Binder design against a Peptoclostridium methyltransferase

The target is methyltransferase type 11 from Peptoclostridium, possibly a single domain of it.

Target sequence: MAHIFDEKMMKKLDSPERRREMPPLETLEMLGLREGDTAADIGCGIGFFSLSAAQIVGSEGLVYAFDISAAMLEELTRRAEKESISNIKALVSTQYEFPIEEGVVDFCIVSNVFHEVDDRKRLLEAVWGMLRPGGRLAVMEWKKLQMEQGPPLDVRISQEELEGLLAECGFEVSGKGYISERFYWTSAVKG

Starting minibinder sequence: MTREEFGEELEEELRENHARTQEGMLEKLRKAGVSSKDIFRIMEAHSEAHRELLKEVREVFGL

Co-folded model of the target and the binder:
């Protein structure tokens, strides 16, 4: 159906280029996602990470896939069904409120979300709440550098700014690096 | 058009309607000041009905 998505939007959300830059399975493994985890994918889109996360966590694990767009979640569920993936819960959320109990998540990924939210600290507080003690957070974002593609520079968050927000919310940064020329990643633990 | 193709087109239309209704409900309920807890409760009930409808369509059309 043309009204949910078109081919151009699908290519932007899940393209061969994006898969080469950040292959979802290998990226999630590098970030520490493990078999048996309960995972949360914040701003999951059409499931770029969620579908691979479901494979990694396996039948004893569970993926909560959150997005504010019901259209994104409908496409995600269609893709999961085609791949016979049954361990994803695709749920509509707001920017700061998620239909999930506190303290149940082992691993949370927030990819390309911080440049879109109005209150970054409030988002991190919600993520803190869903993570169990010792739970892990991985954030992936655009580098705050002038470049041809991506969101405007003034809505980007630098890795240093993100580390500051993480610390303010009680996270302990456990790792950081670059996935490509355009993106960085930061890992943290709920102390 | 085959029976299978028709069933697939009907399913796609139902999925589009579900997503559009979800977005409309979220917008209206938020503007009315309904709590997020109650909004999510209502939206989940709509999604349960949607899943039951898709199950019936798939059975009827052999999908």
């Amino acid at each position: 159906m043309a009204h949910i998505f078109d081919e151009k939007m699908m290519k932007k959300l899940d393209s061969p280029e994006r898969r080469r830059e950040m292959p979802p399975l290998e990226t999630l493994e590098m970030l520490g996602l493990r078999e048996g985890d309960t995972a949360a994918d914040i701003g999951c889109g059409i499931g770029f990470f969620s579908l691979s996360a479901a494979q990694i966590v396996g039948s004893e694990g569970l993926v909560y896939a959150f997005d504010i767009s019901a259209a994104m979640l409908e496409e995600l569920t269609r893709r999961a069904e085609k791949e016979s993936i049954s361990n994803i819960k695709a749920l509509v959320s707001t920017q700061y409120e998620f239909p999930i109990e506190e303290g149940v998540v082992d691993f949370c990924i927030v990819s390309n979300v911080f440049h879109e939210v109005d209150d970054r600290k409030r988002l991190l507080e919600a993520v803190w709440g869903m993570l169990r003690p010792g739970g892990r957070l991985a954030v992936m974002e655009w580098k705050k550098l002038q470049m041809e593609q991506g969101p405007p520079l003034d809505v980007r968050i630098s890795q240093e700014e993100l580390e500051g927000l993480l610390a303010e919310c009680g996270f302990e940064v456990s790792g950081k690096g670059y996935i490509s020329e355009r993106f960085y990643w930061t890992s943290a633990v709920k102390g | 058009m085959t029976r299978e193709e028709f069933g697939e087109e009907l399913e796609e239309e139902l999925r589009e309607n579900h997503a559009r209704t979800q977005e409309g409900m979220l917008e209206k309920l938020r503007k009315a000041g309904v709590s997020s807890k109650d909004i999510f409760r209502i939206m989940e009930a709509h999604s349960e009905a949607h899943r039951e409808l898709l199950k019936e369509v798939r059975e009827v059309f052999g999908l």

All structures and outcomes here are computed rather than measured, so real binding may differ.

The first variant, p.Arg58Phe, is a poorer predicted binder than the starting design, which remains the reference, meaning the best design so far. Arg58, in the binder's second helix, forms a salt bridge with target Glu81. Phenylalanine has no charge to offer that carboxylate, which may be why the model cannot place the variant reliably.

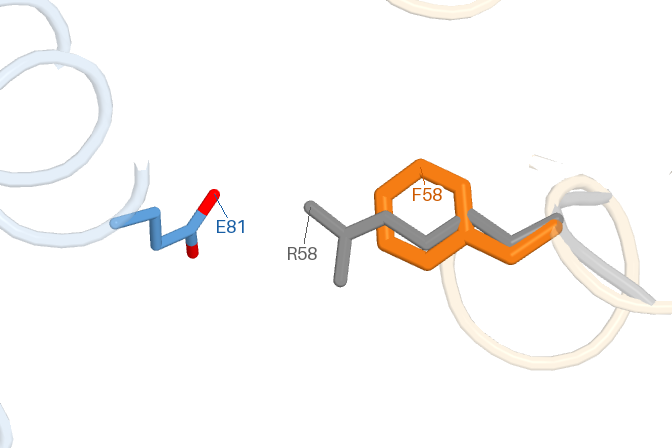
Binder p.Arg58Phe overlaid on the earlier pose near Glu81, with the old side chain gray, the new one orange and target residues blue. Throughout, dashed lines are the polar contacts of just the one model drawn; only those that persist from model to model count as bonds in the text.

With p.Leu26Phe, the design is far more likely to bind, by the model. Leu26, in the first helix, only grazes target Val92, whereas phenylalanine lies against Val92, Ser93, Thr94, Glu97 and Pro99. The broad ring probably covers surface that leucine cannot reach. Binder Ser36 also gains a hydrogen bond to the backbone of target Phe98. This variant becomes the reference.

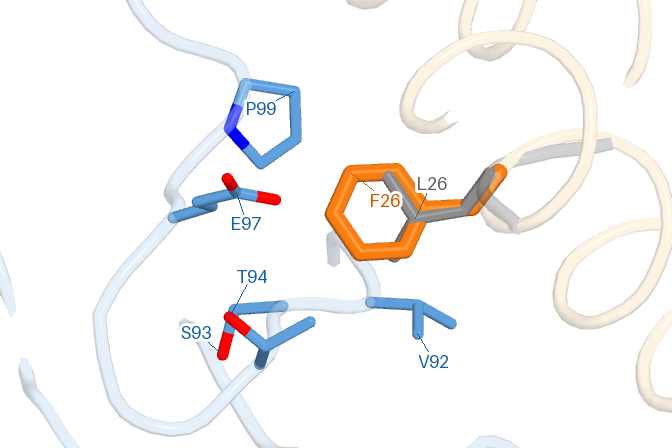
Binder p.Leu26Phe near target Val92, Ser93, Thr94, Glu97 and Pro99, with the old binder overlaid on the new pose.

The substitution p.Gln22Lys is predicted to be tolerated, without gain, and is not kept. In the first helix, lysine rests against target Val92, which glutamine only brushes. Binder Met43 loses its contact with that same valine, so the changes may cancel.

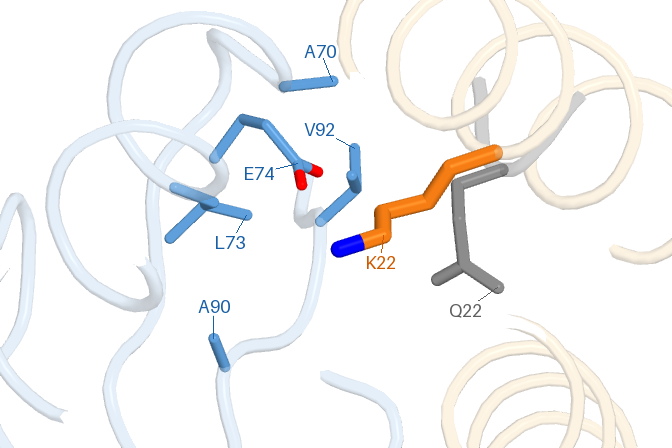
Binder p.Gln22Lys among target Ala70, Leu73, Glu74, Ala90 and Val92.

In silico, p.Met43Gln performs about as well as the reference, which stays. Met43, in the second helix, leans on target Val92. Glutamine instead hydrogen-bonds to that residue's backbone and touches target Leu91 and Pro99. The new bond may only repay the cost of removing water from an amide.

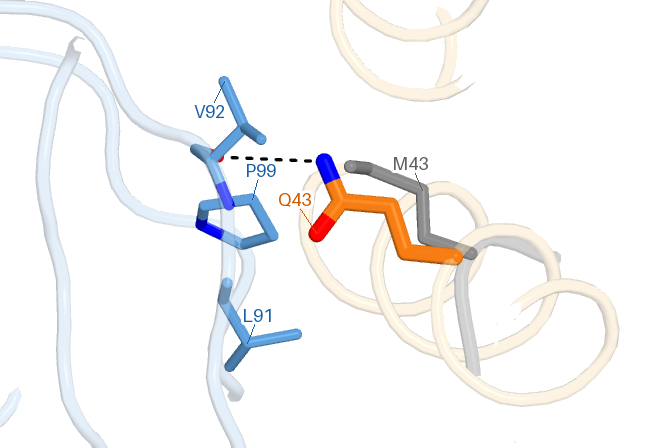
Binder p.Met43Gln beside target Leu91, Val92 and Pro99.

The variant p.Arg15Tyr is predicted to be severely damaging. From the first helix, Arg15 bridges target Glu74 and Glu81 while lying against target Arg78, despite their like charges. A neutral tyrosine cannot form those salt bridges, a likely reason that no dependable binding arrangement emerges.

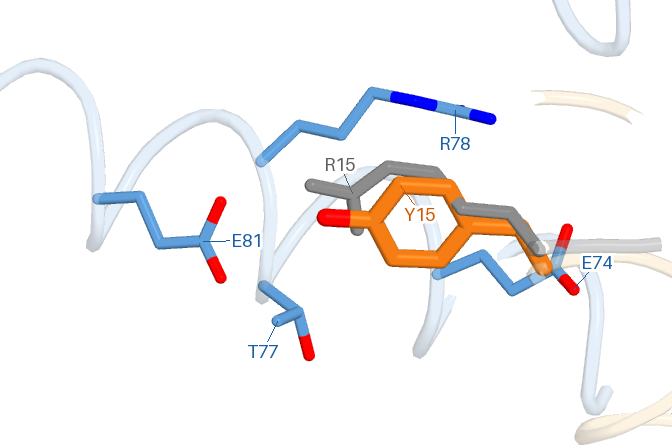
Binder p.Arg15Tyr near target Glu74, Thr77, Arg78 and Glu81.

The pair p.Arg15Lys + p.Gln22Lys greatly underperforms in silico, and its position on the target is uncertain. Since Lys22 alone is tolerated on this reference, suspicion falls on Lys15. Charge alone seems insufficient: arginine's wide guanidinium group can share hydrogen bonds between target Glu74 and Glu81 more readily than lysine's compact amino group.

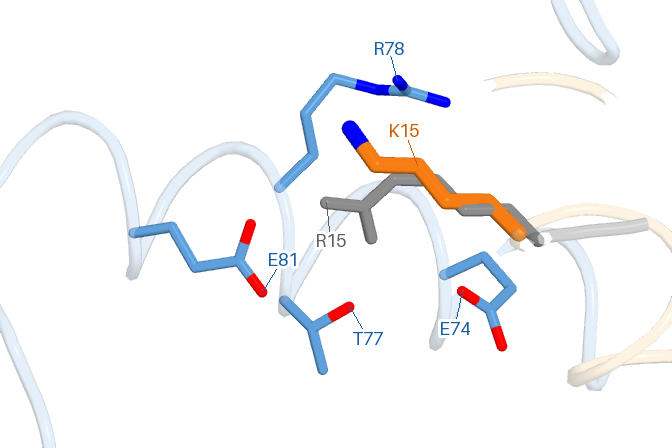
The p.Arg15Lys substitution of this pair, overlaid on the earlier pose near target Glu74, Thr77, Arg78 and Glu81.

Combining p.Phe26Leu + p.His50Leu makes a much poorer predicted binder, with no reliable placement. The first substitution removes the ring from target Val92 through Pro99, and the second replaces a second-helix histidine that only skims target Glu74. Losing the ring probably contributes, given its earlier benefit, but the effect of Leu50 cannot be separated.

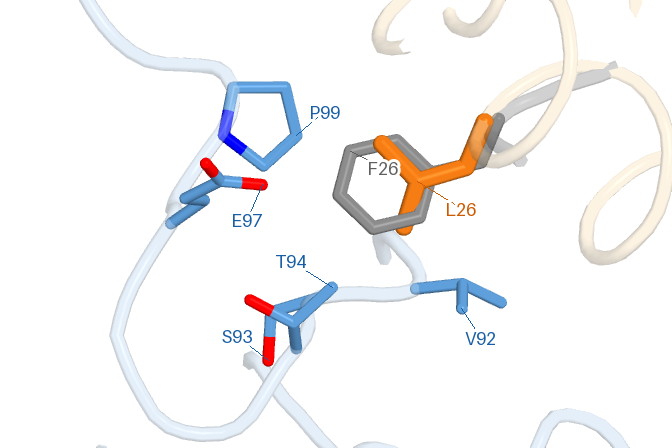
The p.Phe26Leu substitution of this pair near target Val92, Ser93, Thr94, Glu97 and Pro99.

By the model, p.His18Tyr is about as likely to bind as the reference, and it is not adopted. His18, in the first helix, both touches target Glu74 and hydrogen-bonds to it. Tyrosine keeps only the touch, while other contacts shift in both directions, suggesting that this hydrogen bond is dispensable.

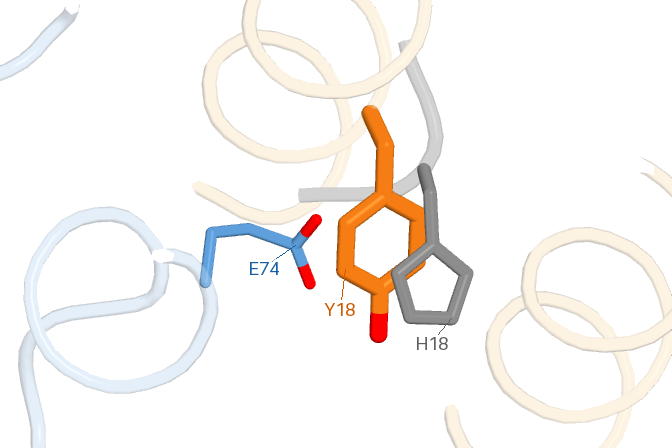
Binder p.His18Tyr beside target Glu74.

A much poorer predicted binder results from p.Ser36Phe. Ser36, in the second helix, sits against the target loop, contacting Pro99 and hydrogen-bonding to the Phe98 backbone. Phenylalanine loses both and meets target Glu97 instead. Binder His18, Ala19 and Glu23 also lose contacts around target Ala70 and Glu74, as though the bulky ring displaces the binder.

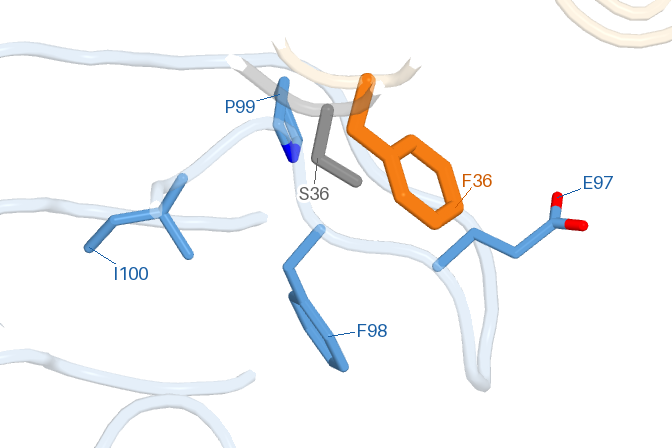
Binder p.Ser36Phe near target Glu97, Phe98, Pro99 and Ile100.

The variant p.Glu44Ser underperforms in silico. Glu44, in the second helix, lies against target Lys89 and forms a salt bridge with it. Serine is short and neutral and makes only a glancing contact with target Leu91, so the lost charge pairing plausibly explains the decline.

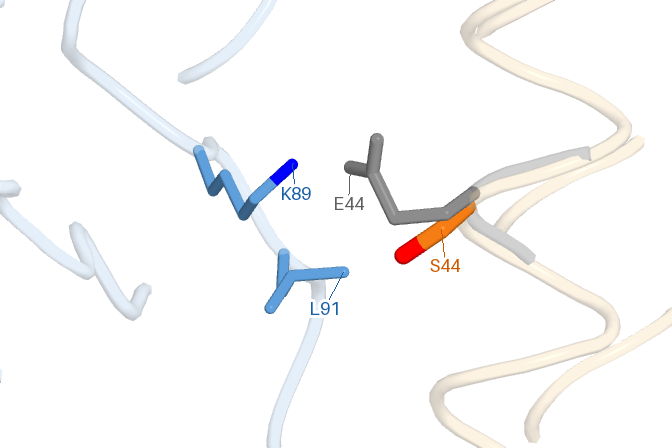
Binder p.Glu44Ser near target Lys89 and Leu91.

With p.Arg15Lys + p.Gln22Phe, the design is far less likely to bind, by the model, and has no trustworthy docked position. Arginine's bridges to target Glu74 and Glu81 are again at stake, along with glutamine's faint contact with target Val92. Lys15 is shared with the earlier damaging pair, although Phe22 may do harm of its own.

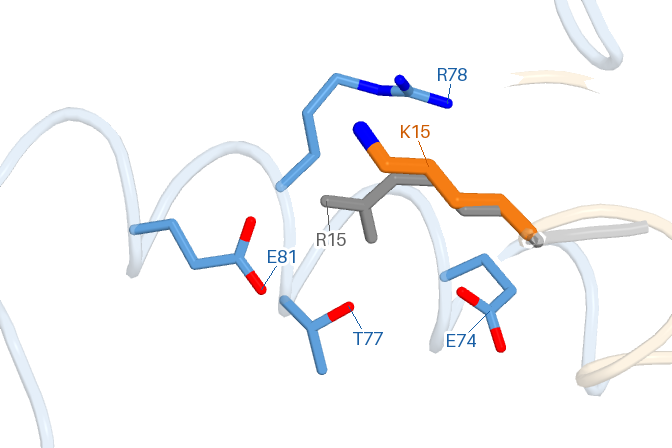
The p.Arg15Lys substitution of this pair, overlaid on the earlier pose beside target Glu74, Thr77, Arg78 and Glu81.

The substitution p.Glu44Asp is predicted to be advantageous and enters the reference alongside Phe26. Aspartate preserves both the close contact and the salt bridge with target Lys89, and binder Glu48 now pairs with that lysine too. The shorter acid may hold Lys89 where both carboxylates can reach it.

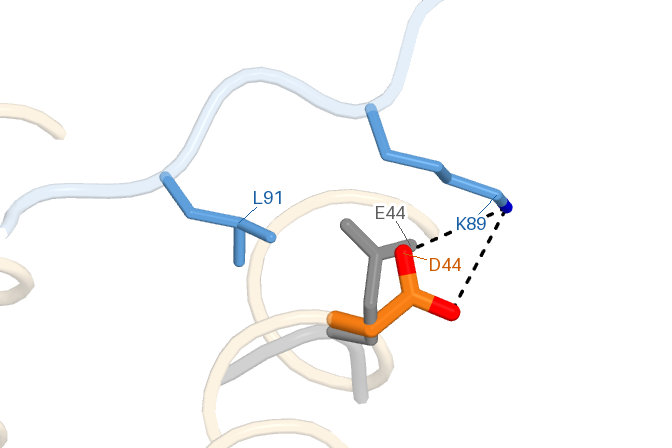
Binder p.Glu44Asp near target Lys89 and Leu91.

Against this reference, p.Ser36Lys underperforms by a wide margin in silico. The hydrogen bond to the backbone of target Phe98 disappears, and lysine finds no lasting partner. Binder His18, Ala19 and Glu23 lose contacts, as they do with Phe36, so large side chains appear to fit poorly here.

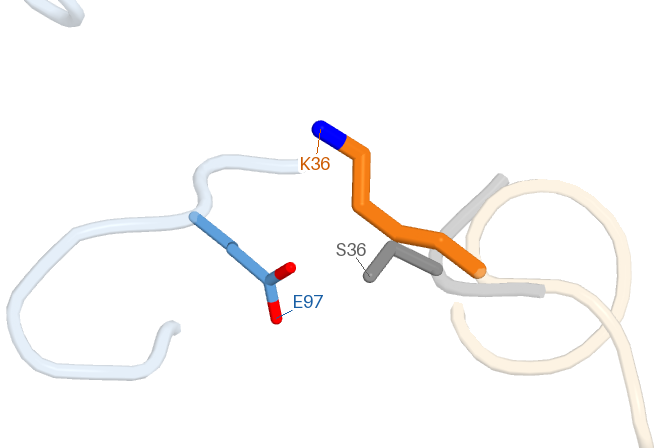
Binder p.Ser36Lys near target Glu97, with the old binder overlaid on the new pose.

The model rates p.Arg15Gln far less likely to bind and cannot settle on a placement. In this reference, Arg15 hydrogen-bonds to target Thr77 as well as bridging Glu74 and Glu81. Glutamine can donate hydrogen bonds, but it seems to lack the reach and charge this site needs.

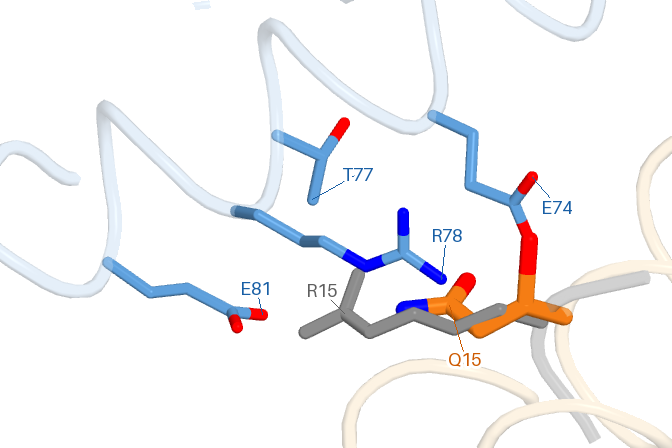
Binder p.Arg15Gln near target Glu74, Thr77, Arg78 and Glu81.

Together, p.Ser36Gly + p.Arg58Lys outperform the reference in silico, and both are carried forward. Glycine gives up serine's hydrogen bond to target Phe98 but forms a backbone-to-backbone one with target Ile100, perhaps because having no side chain allows a closer approach. Lys58 retains the salt bridge to target Glu81. Neither is tested alone, so the credit stays with the pair.

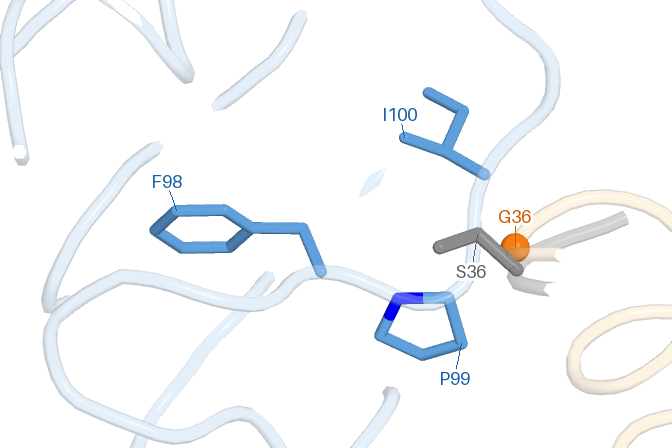
The p.Ser36Gly substitution of this pair beside target Phe98, Pro99 and Ile100.

Applied to the updated reference, p.Gln22Lys gives a poorer predicted binder. Lysine now forms a salt bridge with target Glu74, in place of glutamine's light touch on Val92. However, binder Ala19, Phe26 and Met43 lose contact with target Glu74, Glu97 and Pro99, respectively. Those losses may outweigh the bridge, and the earlier neutral result shows that this substitution's effect depends on context.

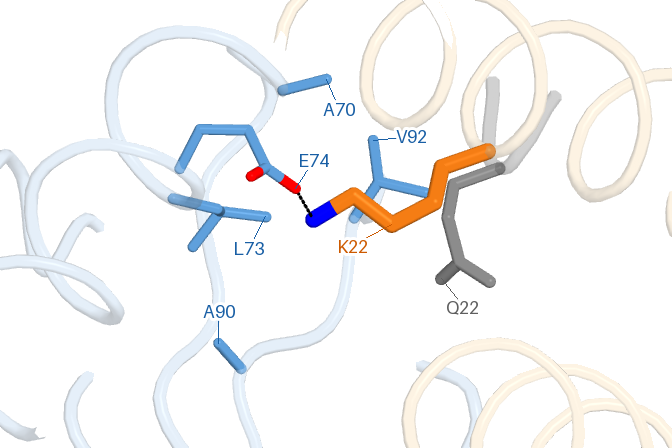
Binder p.Gln22Lys among target Ala70, Leu73, Glu74, Ala90 and Val92.

The substitution p.Phe26Gln is predicted to be highly damaging. Where the ring spreads across target Val92, Ser93, Thr94, Glu97 and Pro99, glutamine makes only marginal contact with Val92, Ser93 and Thr94. Like leucine, it probably lacks the broad, flat face that suits this surface.

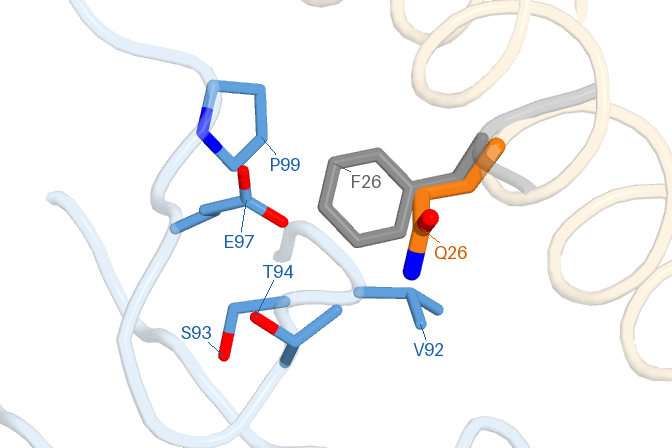
Binder p.Phe26Gln near target Val92, Ser93, Thr94, Glu97 and Pro99.

The best design overall carries p.Leu26Phe + p.Ser36Gly + p.Glu44Asp + p.Arg58Lys. It is a far better predicted binder than the starting design, and its interface is modelled with confidence.

Final sequence: MTREEFGEELEEELRENHARTQEGMFEKLRKAGVSGKDIFRIMDAHSEAHRELLKEVKEVFGL

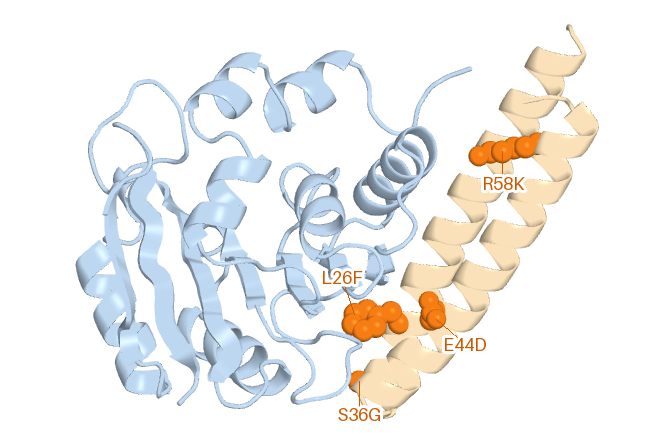
The final complex, with the target pale blue, the binder pale orange and side chains that differ from the start as orange spheres.

The predictions favor a binder that engages both the target helix bearing Glu74 and Glu81 and the strand and loop from Lys89 to Ile100. At the helix, they favor arginine at binder position 15 and a positive side chain at 58. At the strand and loop, they favor phenylalanine at 26, a very small residue at 36, and an acid at 44, with aspartate preferred to glutamate. Binder Phe40 and Met43 add nonpolar contact around target Leu91 and Pro99.

Positions 18 and 43 accept the replacements tried without predicted gain, and lysine at 22 is neutral at best. The changes to avoid, by the model, are replacing Arg15, exchanging the ring at 26 for a smaller side chain, adding bulk at 36, and removing the charge at 44 or 58.